Interviewer: An arginine in a loop of the bacterial damage-inducible protein DinB sits amid this antibody Fv's binding site. Here are the sequences.

Target: MTPSFDSWLAELDREAATTRRVLERVPGSRLGWKPHAKSMSLGQLGLHVATIPGAVARFLLKDGLDIDGVSLEQPAAQSASELLPAAVMRSIMLNHWYHHRGQLSVYLRLLEIPVPSIYGPSADENPFAS

Starting design: VH: QVQLQESGPGLVKPSETLSLTCTVSGGSVSGSDLSWIRQPPGKGLEWIGYILKGGNTSYNPSLKSRVTISVDTAKNQFSLNLNSVTAADTAVYYCARTTYKIDDDGFWVPDDVVWGQGTPVTVSS VL: DIVMTQSPLSLPVTPGEPASMSCRSSQSLQFLFAKPTLDWYLQKPGQSPQLLIYLVSNRASGVSDRFSGSGSGTNFTLKISRVEAEDVGVYYCMQDLNNLVTFGPGTKVDIK

Predicted starting complex, target first:
């Protein structure tokens, strides 16, 4: 079953609120920090995570997506590629976003900044505690 | 109460290494940001560098080639080494310690910020 | 490097009256949802610096509510609602964006 436009929007809204709580923990004084020379800096990762919601919204309202100078414009309708937009939304956009948000929480842990709860308690935050 | 006290020689010869130690009492060097700042006579504050919570260092680019900051957790101390000093390095040297908390709005913010009293260092032949 | 400037460099004041000083950065201190990393310190005569205001507008513990900070982007202000004799000293702004700290040159506040 292909998700509706409204279901994509509902997921985006819910996950954006969750993502904001993580981004609020990113301090301006740590933006240059890297866990490894080959890794993004905290600032690069934070910005990347922050800009995906806008890219998702543009994709829902437009014909294509540009990621790091690579275009994911919809191909001409020639085959099963008519199902590609839903796969791009799920894999390249939403799952990719959650993947990088997960990396961001590890960056916070390595910097010894308390990690908020996302889909359940973290070591620092239990939303179910009385 | 957390207190910081700088110690080291007040007089250093040109081309030698300036070595200072900051002793922390009433709190731990672990889990803290640990900074060195200096103030030349009659002038403003100049940041030298810090070791962040978690161990990463950052130094003032104008001093980076000559500066090392290190921590001795067993002695609850941190130190500054500044190589190849000149008269321009004459200053009062301060150490500082910062801890952090999460505020009511979810932001990571300073909690306790304490500076030492400062120690004057003169670089002279 | 982010260059910090302060104005005025010297600020003569009268006790009981308000005072205001500014701090400007050579580039924006804003990053996403983070509060700008702009702090104010007071160095009283013969003393080490003391934190007054952190992250633009938050008073440090024990700091009088006569002190308030404001601003955004590149332009920041410290205000004293009623100056007292104990407010004499040099006020420094400080920024820590991207792991590189710089101080402003200071505003020296003196009683007339």

What surrounds that arginine?

Designer: Arg30 lies in a loop running from Val26 to Trp33, flanked by helices and a second loop around Glu112. Antibody residues carry H: or L: for heavy or light chain, numbered sequentially along each, and target residues have no prefix. All structures and binding effects here are computed from modelled interfaces, not measured.

Interviewer: The first round is H:G54T, in CDR-H2, where the glycine grazes Glu112. What happens?

Designer: It is predicted to diminish binding. The threonine rests against Trp33, but H:Lys53 stops packing on Glu112, and CDR-H3 loses packing and a hydrogen bond at Arg25. The added side chain may shift how the heavy chain sits.

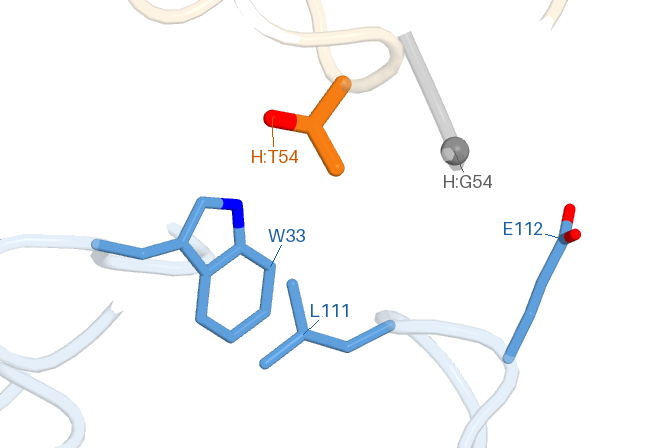
H:G54T near Trp33, Leu111 and Glu112, with the old side chain gray, the new one orange and target residues blue. These views use one predicted model apiece and draw its polar contacts as dashes; the text counts only contacts that most of the models share.

Interviewer: What about H:D33N+L:F33M? H:Asp33, in CDR-H1, forms a salt bridge with Arg30, while L:Phe33, in CDR-L1, lies against helix residues Arg20, Leu23 and Glu24.

Designer: Together they are predicted to diminish binding sharply, and no reliable binding arrangement emerges. Losing the negative charge is a plausible cause, but the two effects can't be separated.

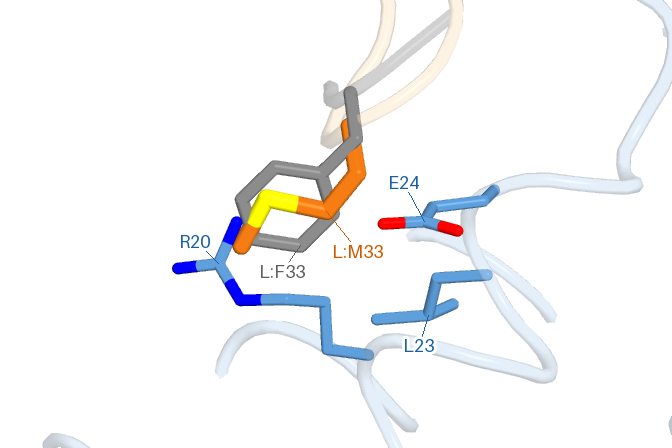
L:F33M beside Arg20, Leu23 and Glu24.

Interviewer: H:Tyr100, in CDR-H3, only brushes Arg30. How does H:Y100R fare?

Designer: The prediction is diminished binding. The new arginine puts positive charge close to Arg30, and that repulsion probably outweighs a salt bridge gained between L:Asp96 and Arg30.

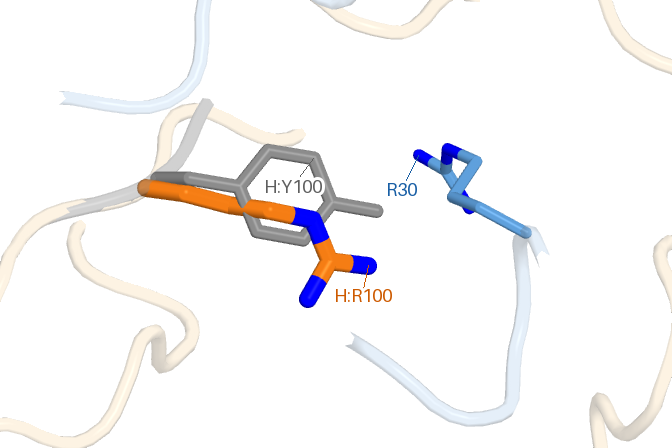
H:Y100R beside Arg30.

Interviewer: And L:F33H alone, replacing the ring against Arg20, Leu23 and Glu24?

Designer: That is predicted to diminish binding, with the complex too uncertain to read contacts from. Histidine keeps a ring but is more polar, which may suit it poorly to covering Leu23 and the carbon stretches of the charged side chains.

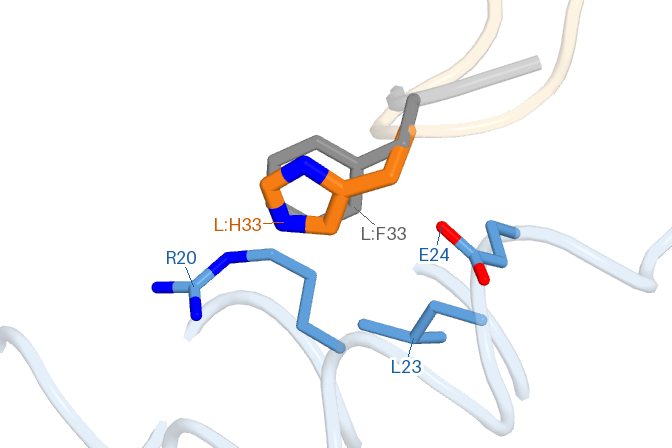
L:F33H with Arg20, Leu23 and Glu24.

Interviewer: H:D105G+L:F33G removes that same phenylalanine's side chain, along with a CDR-H3 aspartate that skims Glu24. What follows?

Designer: Predicted binding diminishes. L:Gly33 hardly reaches Glu24, and H:Gly105 just grazes Arg25. L:Ala34 picks up Glu24 and H:Phe107 picks up Arg25, but H:Asn56 leaves Trp33 and H:Ile102 leaves Arg25. Uncovering Leu23 could be costly, though either glycine may contribute.

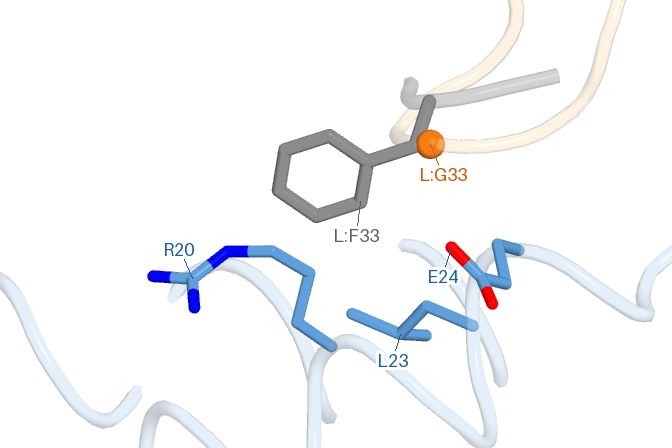
L:F33G with Arg20, Leu23 and Glu24.

Interviewer: What does H:D33K do, at the aspartate paired with Arg30?

Designer: It is predicted to diminish binding severely, leaving no trustworthy model of the complex. Lysine would replace attraction to Arg30 with repulsion. Because this mutation stands alone, it points directly to the aspartate's importance.

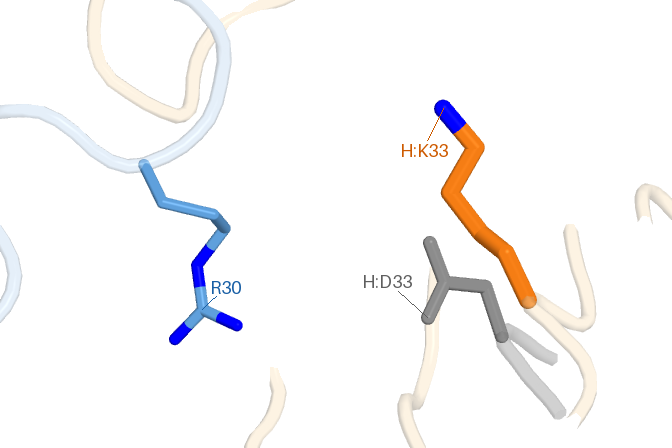
H:D33K facing Arg30.

Interviewer: H:Phe107, in CDR-H3, leans on Glu24. What comes of H:F107Y?

Designer: Binding is predicted to stay about level. Tyrosine leans on Glu24 too, so the ring seems to do the work and the hydroxyl adds little. The starting sequence remains the best design so far.

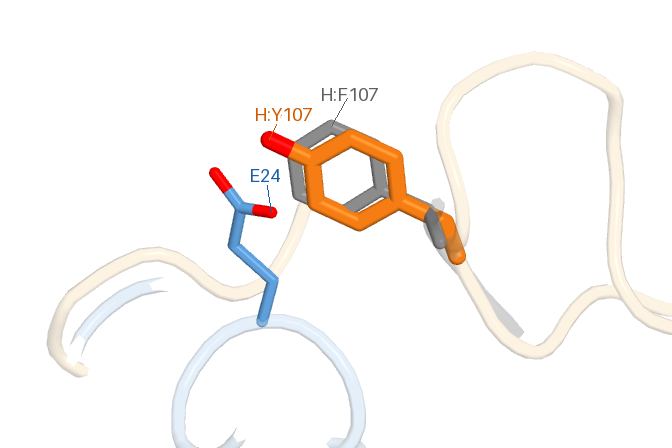
H:F107Y against Glu24.

Interviewer: Next is H:L52I+L:N99G. Both original residues pack against Arg30, from CDR-H2 and CDR-L3 respectively, and L:Asn99 also makes a backbone hydrogen bond with Ser29.

Designer: The pair is predicted to boost binding, and both mutations carry forward. Isoleucine maintains the packing on Arg30. Glycine gives up its share but keeps the Ser29 bond, which needs no side chain. Elsewhere, H:Asn56 loses Trp33 and L:Thr37 loses Ser29. Crowding around Arg30 may ease, but the contacts don't explain the gain, and neither mutation can take sole credit.

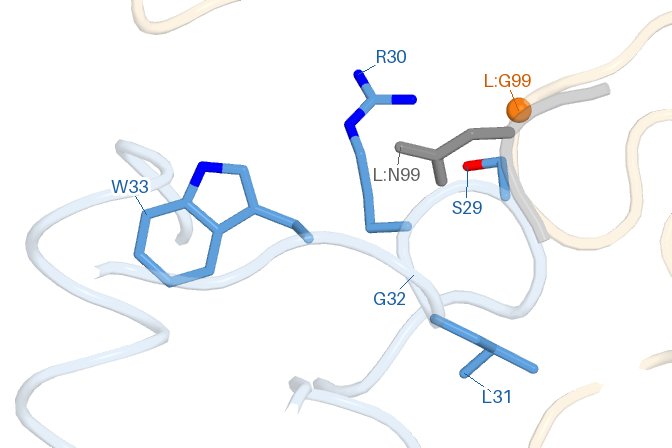
L:N99G beside the loop from Ser29 to Trp33.

Interviewer: On that background, what about H:K53P? The CDR-H2 lysine sits against Glu112.

Designer: Proline is predicted to boost binding further, so it joins the best design so far. It still packs against Glu112, while H:Asn56 regains Trp33 and L:Phe33 recovers a Glu24 contact that had lapsed. Its restricted backbone may steady the loop, and a positive charge is evidently unnecessary here.

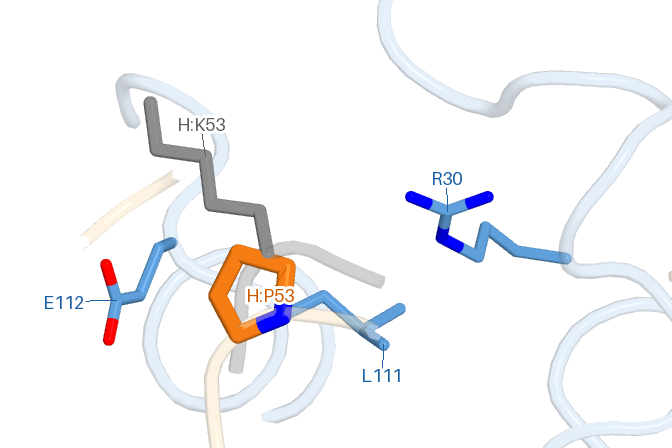
H:K53P near Arg30, Leu111 and Glu112.

Interviewer: L:Leu100, in CDR-L3, has no lasting contact with the target. What is the result of L:L100T?

Designer: Predicted binding is essentially unchanged, and the leucine stays. Threonine makes no consistent contact either, which probably explains the indifference, although L:Phe33 slips off Glu24.

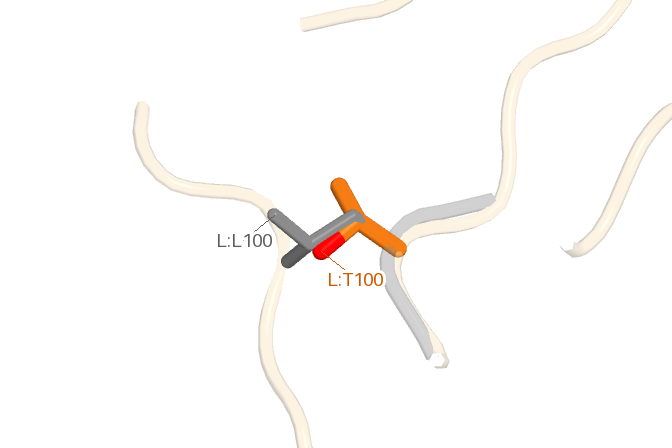
L:L100T, with no target residue near enough to draw.

Interviewer: Now H:Y50Q+L:F31Q. H:Tyr50, in CDR-H2, lightly touches Ser29 and Arg30. L:Phe31, in CDR-L1, nestles against Val26, Leu31 and Gly43.

Designer: This combination is predicted to diminish binding greatly, with no dependable placement on the target. Polar glutamine seems a poor substitute in the phenylalanine's nonpolar niche, but losing the tyrosine could matter too.

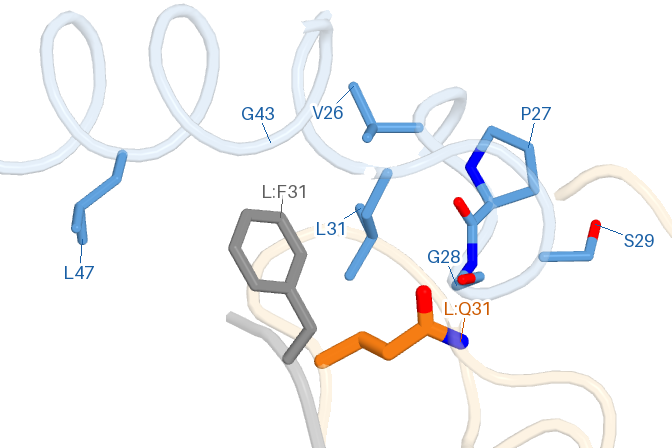
L:F31Q laid onto the earlier design's pose, near Val26, Leu31, Gly43 and Leu47.

Interviewer: How does L:F33I do, where phenylalanine covers Arg20, Leu23 and Glu24?

Designer: A boost in binding is predicted, making this the best design so far. Isoleucine covers the same residues, though L:Phe31 loses touch with Val26. Set beside the histidine result, this suggests that nonpolar character matters more than a ring. A compact, branched side chain may fit the helix better.

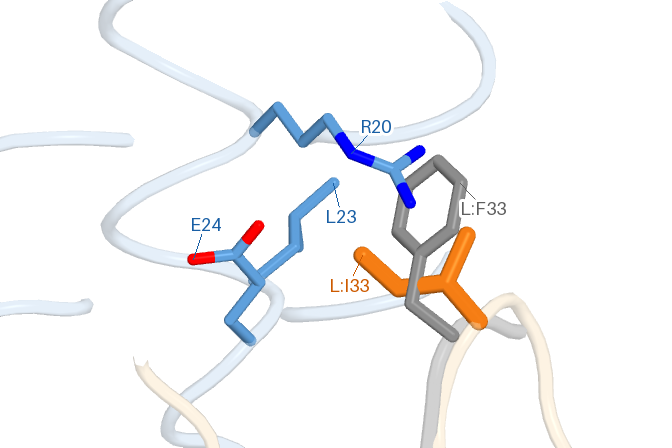
L:F33I against Arg20, Leu23 and Glu24.

Interviewer: Its neighbour L:Leu32 rests on Gly46, Leu47 and Ala50, along another helix. What about L:L32E?

Designer: Glutamate is predicted to diminish binding drastically, and the model finds no convincing arrangement. Those residues offer a carboxylate no opposite charge, so burying it there would probably cost favorable contact with water for little return.

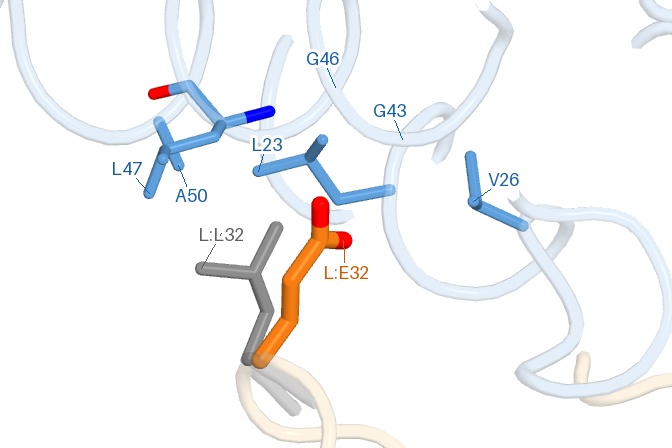
L:L32E laid onto the earlier design's pose, near Gly46, Leu47 and Ala50.

Interviewer: And H:D33H+L:F31V? The aspartate bridges to Arg30, and the phenylalanine now contacts Leu31 and Gly43.

Designer: For this pair, predicted binding diminishes steeply, and the complex can't be modelled with confidence. Histidine lacks the negative charge, and valine may be too short to fill the phenylalanine's space. Either or both could be responsible.

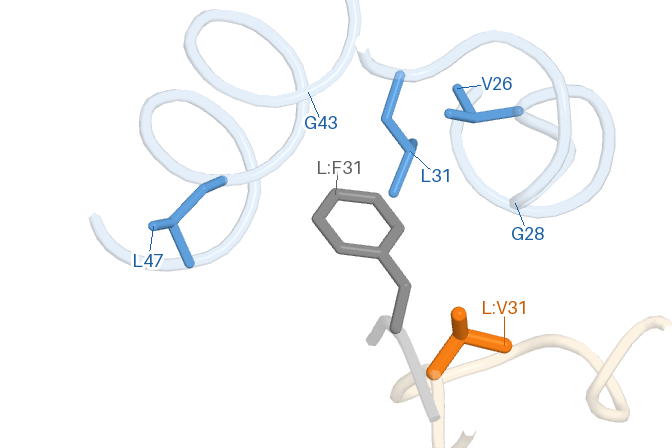
L:F31V laid onto the earlier design's pose, near Val26, Leu31, Gly43 and Leu47.

Interviewer: Which design comes out best overall?

Designer: The one carrying H:L52I+H:K53P+L:N99G+L:F33I. It is predicted to bind far better than the start, with a confidently modelled interface.

Final design: VH: QVQLQESGPGLVKPSETLSLTCTVSGGSVSGSDLSWIRQPPGKGLEWIGYIIPGGNTSYNPSLKSRVTISVDTAKNQFSLNLNSVTAADTAVYYCARTTYKIDDDGFWVPDDVVWGQGTPVTVSS VL: DIVMTQSPLSLPVTPGEPASMSCRSSQSLQFLIAKPTLDWYLQKPGQSPQLLIYLVSNRASGVSDRFSGSGSGTNFTLKISRVEAEDVGVYYCMQDLNGLVTFGPGTKVDIK

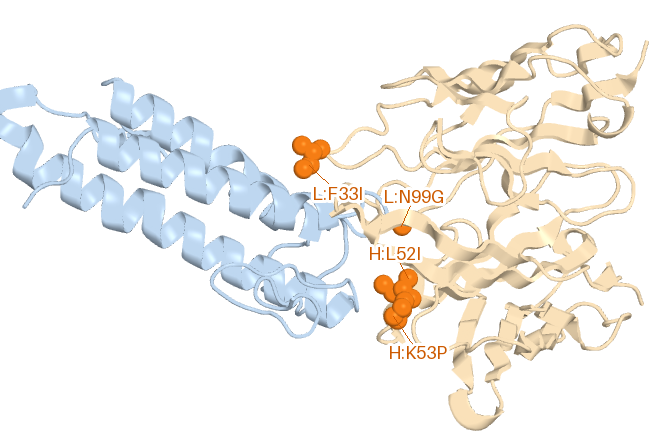
The whole final complex, with the target pale blue, the binder pale orange and side chains that differ from the start as orange spheres.

Interviewer: So what does this target want from a binder?

Designer: The predictions favor a negative charge facing Arg30, supplied by H:Asp33, with H:Ile52 and H:Trp108 packing around that arginine. On the helices they favor nonpolar side chains: L:Leu32 against Gly46, Leu47 and Ala50, and L:Ile33 against Arg20, Leu23 and Glu24. L:Phe31 looks worth keeping, though it changes only in paired mutations.

CDR-L3 holds the target loop through backbone hydrogen bonds from L:Asn98 and L:Gly99. Proline suits H:53, beside Glu112, and either phenylalanine or tyrosine serves at H:107. The predictions argue against positive charge near Arg30, threonine in place of H:Gly54, and charged or polar side chains on the nonpolar patches that CDR-L1 covers.